Biochemist: What are we starting from?
The target, a glutaredoxin domain-containing protein from Steinernema: MQIFNRFVLGFCLVGSVFARPVKTPESTEDVARDIARDIETHKVMLYSKTYCPFSKAMKALLENYDIKDMKVVELDLEEKMHDMQDYLETLSGIHTVPQLFVKGKFVGNFEETEVKEDTGELQKILRDATAI
The starting design, a 92-residue minibinder: SREELRRLERDVRRFAREEGASEEEIEDFLRYLRERGAMQDLLSAINYIRREEAGSASERERRELIENFAQKFLRDELESFRRDRERERQQQ

Structure prediction before any mutation:
Amino acid sequence: MQIFNRFVLGFCLVGSVFARPVKTPESTEDVARDIARDIETHKVMLYSKTYCPFSKAMKALLENYDIKDMKVVELDLEEKMHDMQDYLETLSGIHTVPQLFVKGKFVGNFEETEVKEDTGELQKILRDATAI
Amino acid sequence: SREELRRLERDVRRFAREEGASEEEIEDFLRYLRERGAMQDLLSAINYIRREEAGSASERERRELIENFAQKFLRDELESFRRDRERERQQQ
């Protein structure tokens, strides 16, 4: 049933590390841990690149709110940018930036967030998270 | 539009060729970009710059903004693509 599916996912295929003697970099595990911690401990997380016009547009959109507890990470300034983007894609389903997370949940890229702004849904998301 | 995408693909091919990519690597890189939605994201961002800068920047200034953005975007993407290929080779 439900537990059977979780036993399959929660055990076995994580164990493929055991069956595959590759040098999995510890930095990949550190990246995932650090991102997961940031997303869970900050009410609003924005993953961005300094040169990206949609990242700049997202920041401008969010400036309309007095957001409490927001952190911005500029991926293009990170040594492990590629590993971070890979992990973020597993969370959000998208490869590129910006990526907005509120209270641990992916909200959208710029275009998706702009739609939520236009409909009032973004304000509700931020309020429900006590970010505003 | 399809025509805008075709023009963009020509520019991406030129970029990759200047970065030393073989014809095969260029086609693989384009496939990588398409499959990840990065080609459409690049086009959307370029069009966003055109619209947002239409009233405040000269055409030369807009072109420079677009070129700077596209160069950095494609540099990052090509590095990701080559890194992913290298990792796949090492796993075989």
């Amino acid at each position: 049933m439900q537990i059977f599916n979780r036993f399959v996912l929660g055990f076995c295929l994580v164990g493929s590390v055991f069956a595959r003697p590759v040098k999995t970099p510890e930095s990949t595990e550190d990246v995932a841990r650090d991102i997961a911690r940031d997303i869970e401990t900050h009410k609003v997380m924005l993953y961005s690149k300094t040169y990206c016009p949609f990242s700049k547009a997202m920041k401008a959109l969010l400036e309309n709110y007095d957001i409490k507890d927001m952190k911005v990470v500029e991926l293009d300034l990170e040594e492990k940018m590629h590993d971070m983007q890979d992990y973020l894609e597993t969370l959000s389903g998208i490869h590129t930036v910006p990526q907005l997370f509120v209270k641990g949940k992916f909200v959208g890229n710029f275009e998706e967030t702009e739609v939520k702004e236009d409909t009032g849904e973004l304000q509700k998301i931020l309020r429900d998270a006590t970010a505003i | 539009s399809r025509e805008e995408l075709r023009r963009l693909e020509r520019d991406v091919r030129r970029f990759a060729r200047e970065e030393g990519a073989s014809e095969e690597e260029i086609e693989d890189f384009l496939r990588y970009l398409r499959e990840r939605g990065a080609m459409q994201d690049l086009l959307s961002a370029i069009n966003y710059i055109r619209r947002e800068e239409a009233g405040s920047a000269s055409e030369r200034e807009r072109r420079e903004l677009i070129e700077n953005f596209a160069q950095k975007f494609l540099r990052d993407e090509l590095e990701s693509f080559r890194r992913d290929r290298e990792r796949e080779r090492q796993q075989q």

Structural biologist: Every structure and outcome here comes from prediction, and no binding has been measured. The binder's helix 3 lays S44, A45, Y48 and I49 against a hydrophobic patch formed by the target's P53, F54 and A57. Helix 4 runs past the target's Y51 and on to its H82, D83 and D86. The binder's R36, D41, F73 and E77 meet the target loop carrying H95 and T96.

Biochemist: What does the first substitution, I66V in helix 4, do?

Structural biologist: I66 has no steady contact with the target, and predicted affinity stays level. Valine makes none either, so trimming a methyl group here seems unimportant. The starting sequence remains the working design.

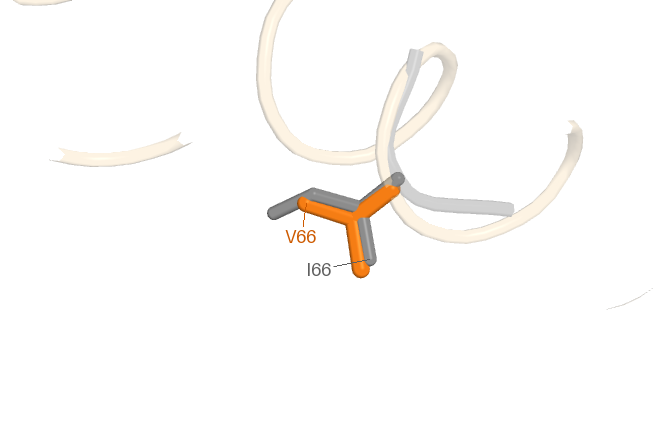
I66V, with the old side chain gray and the new one orange; target residues, blue in close-ups, are too distant to appear. Throughout, dashed lines are the polar contacts of just the one model drawn; the discussion ignores those that don't recur across predictions.

Biochemist: And R87K, further along that helix?

Structural biologist: R87 forms a salt bridge with the target's D83. Computed binding is about the same with lysine, which only grazes the target's D83 and D86. That bridge probably contributes little, as is common for exposed ion pairs. Arginine stays.

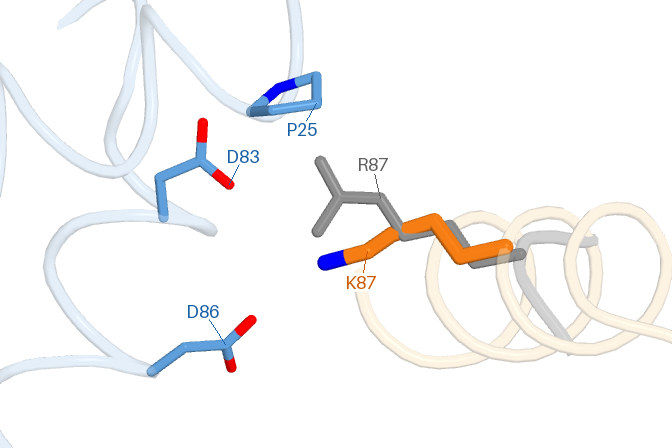
R87K beside the target's P25, D83 and D86.

Biochemist: What about Y48F?

Structural biologist: Y48 rests against the target's P53, F54 and A57. The modelled interaction holds steady, so the substitution is not adopted. Phenylalanine covers the same residues, although the binder's A45 loses touch with P53. The hydroxyl looks dispensable on this nonpolar surface.

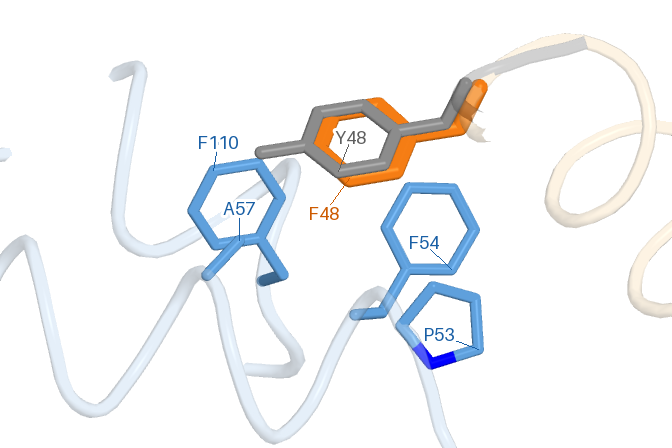
Y48F with the target's P53, F54, A57 and F110.

Biochemist: How does the same exchange go in helix 2, with Y32F?

Structural biologist: Y32 only brushes the target's H95. The variant performs much like the working design in silico and is set aside. F32 has no steady target contact. The binder's R36 loses its bridge to the target's E89, its D41 loses a hydrogen bond to T96, and its F73 leaves T96, while its R87 gains a bridge to D86. These shifts apparently balance out or matter little.

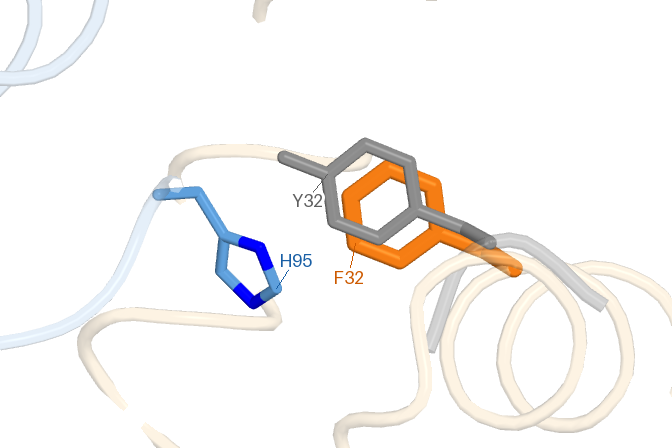
Y32F near the target's H95.

Biochemist: What happens with S44V?

Structural biologist: S44 sits against the target's F54. With valine, predicted affinity decreases, so serine stays. V44 still meets F54, but the binder shifts, its R36 loses a hydrogen bond to the target's H95, and its D41 comes away from T96. A branched side chain may fit poorly here, and valine is also an indifferent helix former.

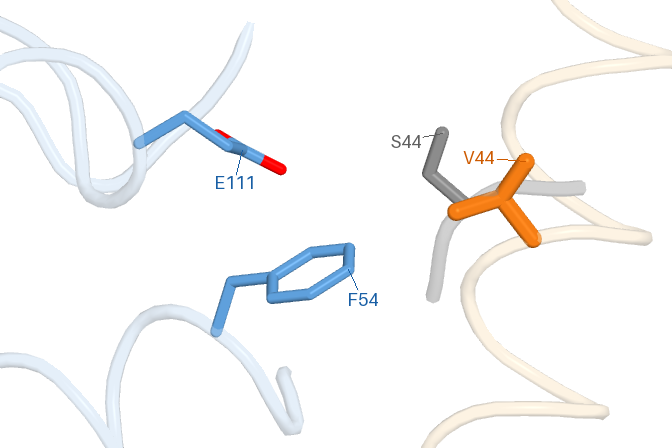
S44V with the target's F54 and E111.

Biochemist: And its neighbour, with A45F?

Structural biologist: A45 touches both P53 and F54 on the target. The variant is a poorer predicted binder and is dropped. Phenylalanine keeps F54 but loses P53. I infer that the helix lies too close to the target for a large ring to settle in, even though the surface is hydrophobic.

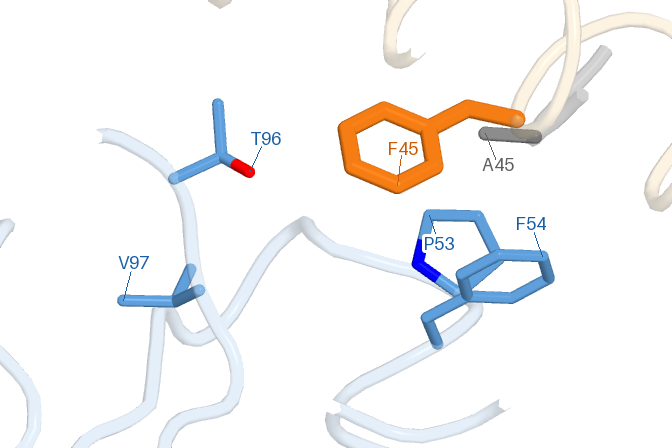
A45F among the target's P53, F54, T96 and V97.

Biochemist: Where does R36H take us?

Structural biologist: R36 bridges to the target's E89, and both lies against and hydrogen-bonds to its H95. Computed binding hardly moves. Histidine, shorter and mostly neutral, retains only the packing against H95, while the binder's R87 picks up a bridge to the target's D86. Arginine's polar contacts seem replaceable, but it stays in the working design.

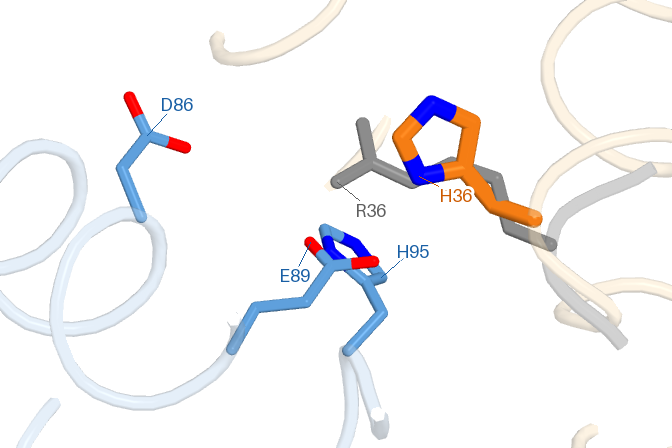
R36H with the target's D86, E89 and H95.

Biochemist: E79K reverses a charge. What follows?

Structural biologist: E79 hydrogen-bonds to the target's H82. Predicted affinity is essentially unchanged, and glutamate is retained. Lysine scarcely reaches H82. The binder also loses the hydrogen bond from its R36 to the target's H95 and the bridge from its R83 to D86, which suggests that none of these links is essential.

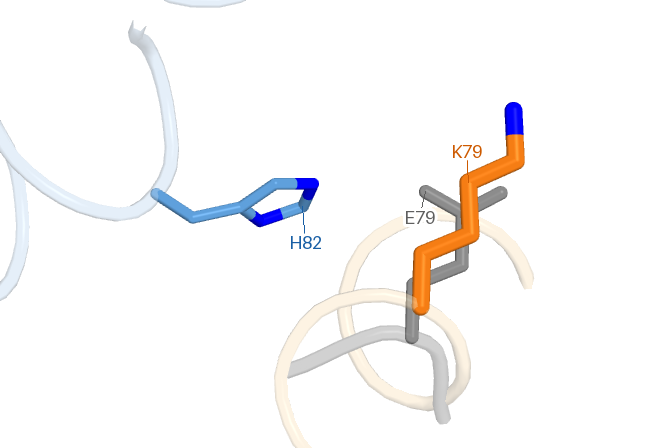
E79K next to the target's H82.

Biochemist: What does F73Y do?

Structural biologist: F73, in helix 4, leans on the target's T96. The modelled interaction gets stronger, and this variant becomes the working design. Tyrosine lies against the target's Y51 instead, while the binder's D41 gives up its hydrogen bond to T96. Another aromatic ring may be a better partner than a small threonine. The added hydroxyl shows no hydrogen bond to the target, so any part it plays may be in positioning the ring.

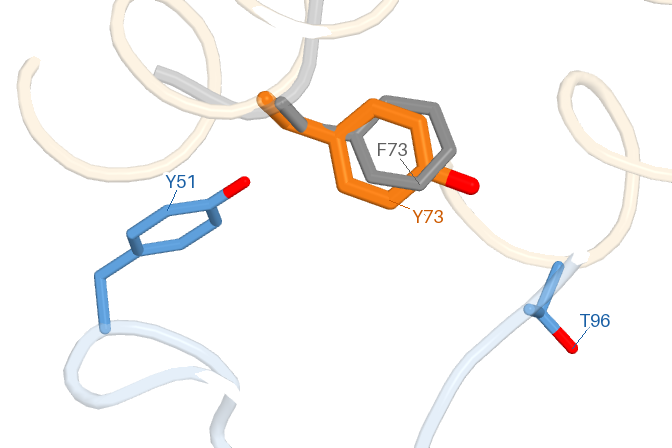
F73Y with the target's Y51 and T96.

Biochemist: And F69M, a helical turn away?

Structural biologist: F69 contacts the target's Y51 and P53 in the working design. The variant is a comparable predicted binder and is not carried forward. Methionine holds Y51 but not P53, the binder shifts, and its D76 loses a salt bridge to the target's K49. In this setting, a flexible hydrophobic chain seems to be an adequate substitute for the ring.

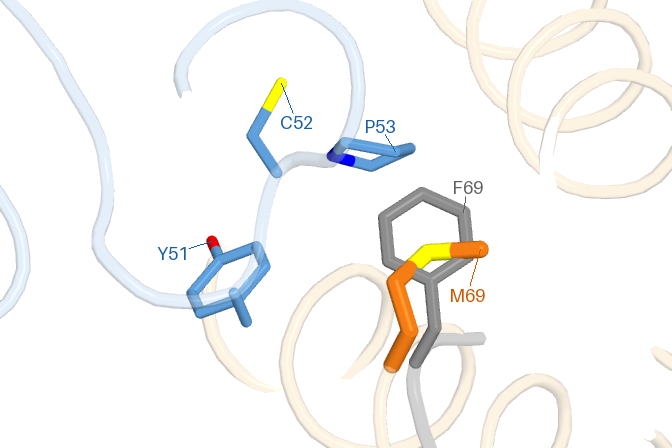
F69M against the target's Y51, C52 and P53.

Biochemist: What about reversing the charge with R83E?

Structural biologist: The binder's R83 lies against the target's H82 and bridges to its D83 and D86. Computed binding goes up, so the working design now carries F73Y/R83E. Glutamate keeps the H82 contact but loses both bridges and sits near the like-charged D83. The binder shifts, its D76 parts from the target's K49, and its D84 now packs against and hydrogen-bonds to H82. That closer fit around the histidine may outweigh the losses, since the charge pairing alone would suggest the opposite result.

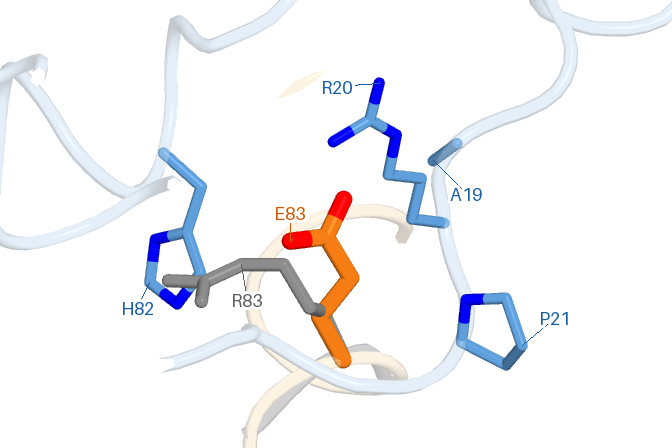
R83E with the target's A19, R20, P21 and H82.

Biochemist: How does F69M fare on this background?

Structural biologist: F69 still spans the target's Y51 and P53. This time methionine underperforms in silico, and phenylalanine stays. M69 again touches only Y51, and the binder moves. Its R36 gains a backbone hydrogen bond with the target's H95, but its D41 leaves T96, its A45 leaves F54, and its E77 loses a hydrogen bond to H95. P53 is lost on both backgrounds, so the difference probably lies in how the rest of the interface adjusts.

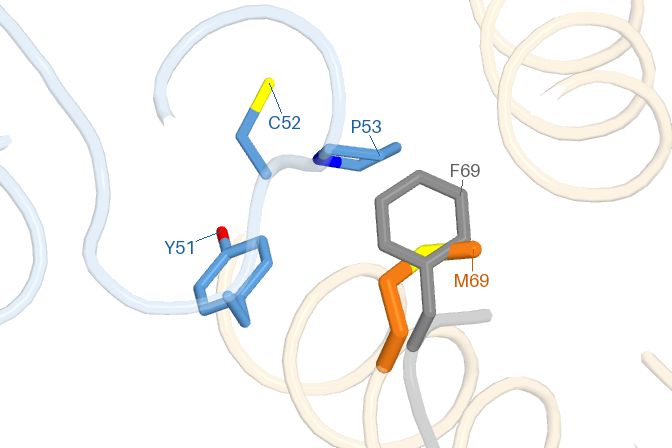
F69M on the F73Y/R83E background, with the target's Y51, C52 and P53.

Biochemist: What comes of K72G?

Structural biologist: K72 lies along the target's Y51. Predicted affinity decreases sharply, and the substitution is rejected. Glycine hardly touches Y51, the binder shifts, and its E77 loses hold of the target's H95. Its D76 regains the bridge to K49 and its E83 moves away from the target's D83, but neither compensates. Lysine's long hydrocarbon stem probably helps cover the tyrosine, and glycine may also loosen the helix that carries so much of the interface.

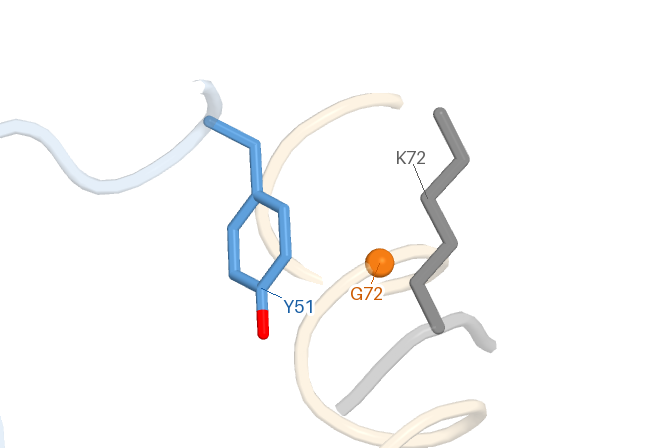
K72G beside the target's Y51.

Biochemist: And lengthening an acid, with D84E?

Structural biologist: D84 packs against and hydrogen-bonds to the target's H82, close to the like-charged D86. The modelled interaction is about as strong as before, so aspartate stays. The binder shifts, and glutamate keeps the hydrogen bond and the acidic neighbour but loses the packing. Either carboxylate seems able to serve the histidine.

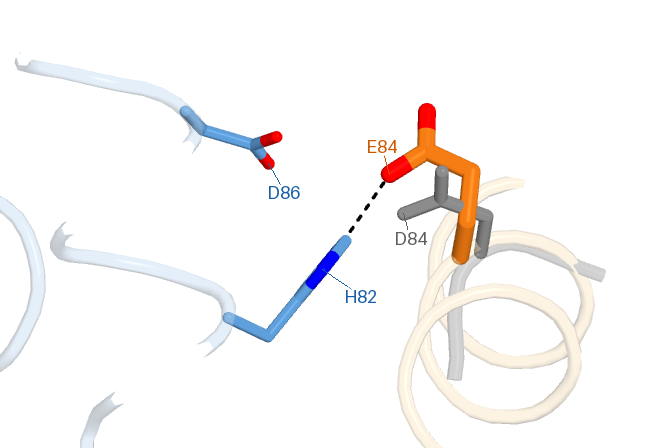
D84E with the target's H82 and D86.

Biochemist: What does A45S do?

Structural biologist: A45 again starts out against the target's P53 and F54. Computed binding shows no real change, and alanine is kept. Serine touches only P53, with some movement of the binder. Taken with the phenylalanine result, this suggests that small size matters more here than strict hydrophobicity.

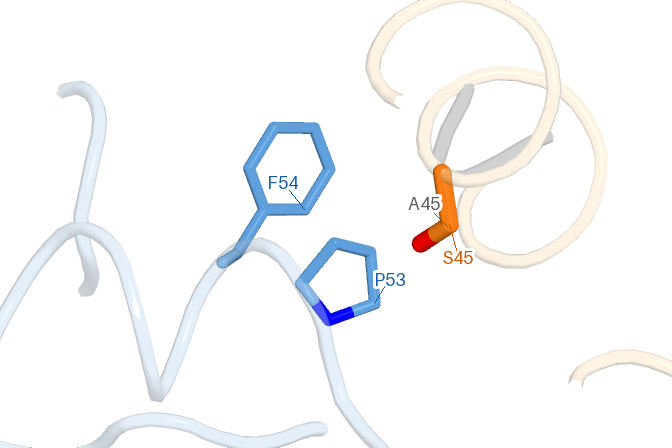
A45S with the target's P53 and F54.

Biochemist: And R87K in the current working design?

Structural biologist: R87 now bridges to the target's D83 and rests against its K23, despite their shared positive charge. Once more, predicted affinity stays about level, and arginine remains. Lysine retains only the packing against K23. On both backgrounds, then, the bridge appears expendable.

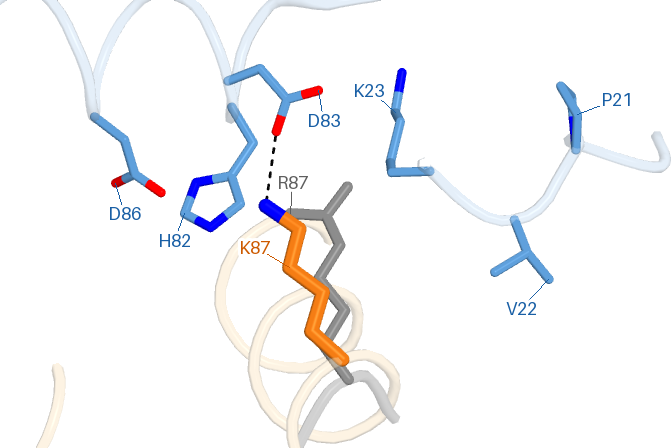
R87K with the target's P21, V22, K23, H82, D83 and D86.

Biochemist: Which design comes out best overall?

Structural biologist: The one carrying F73Y/R83E. It is a far better predicted binder than the starting design, and its interface is modelled with confidence.
Its sequence: SREELRRLERDVRRFAREEGASEEEIEDFLRYLRERGAMQDLLSAINYIRREEAGSASERERRELIENFAQKYLRDELESFREDRERERQQQ

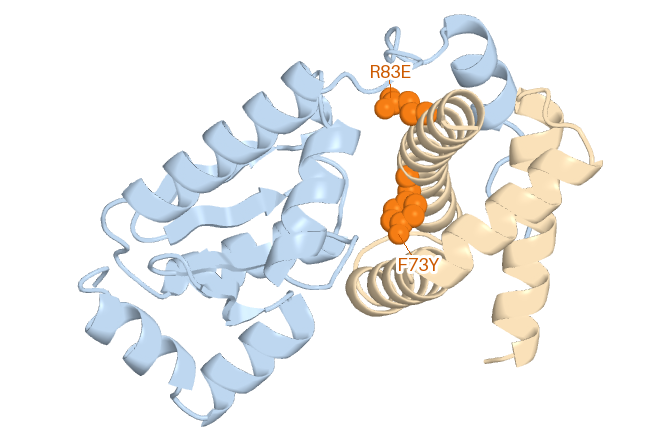
The final complex, with the target pale blue, the binder pale orange and the side chains changed by F73Y/R83E as orange spheres.

Biochemist: So what does this target want from a binder?

Structural biologist: The predictions favor close packing around the target's Y51, P53 and F54. Around Y51, that means the binder's tyrosine at 73, phenylalanine at 69 and lysine at 72, with D76 supplying a hydrogen bond. Against P53 and F54, they favor small residues at binder positions 44 and 45, while either aromatic ring tried at 48 will do.

At the target's H82, they favor glutamate over arginine at binder position 83, with either acid at 84 as a hydrogen-bond partner. The binder's R36 and E77 flank the target's H95, though histidine serves as well at 36. Positions 32, 66, 79 and 87 tolerate the substitutions tried.

They disfavor glycine at 72 most of all, as well as valine at 44, a bulky ring at 45 and, once E83 is present, methionine at 69. Salt bridges alone are a poor guide here, because several can be lost without lowering predicted affinity.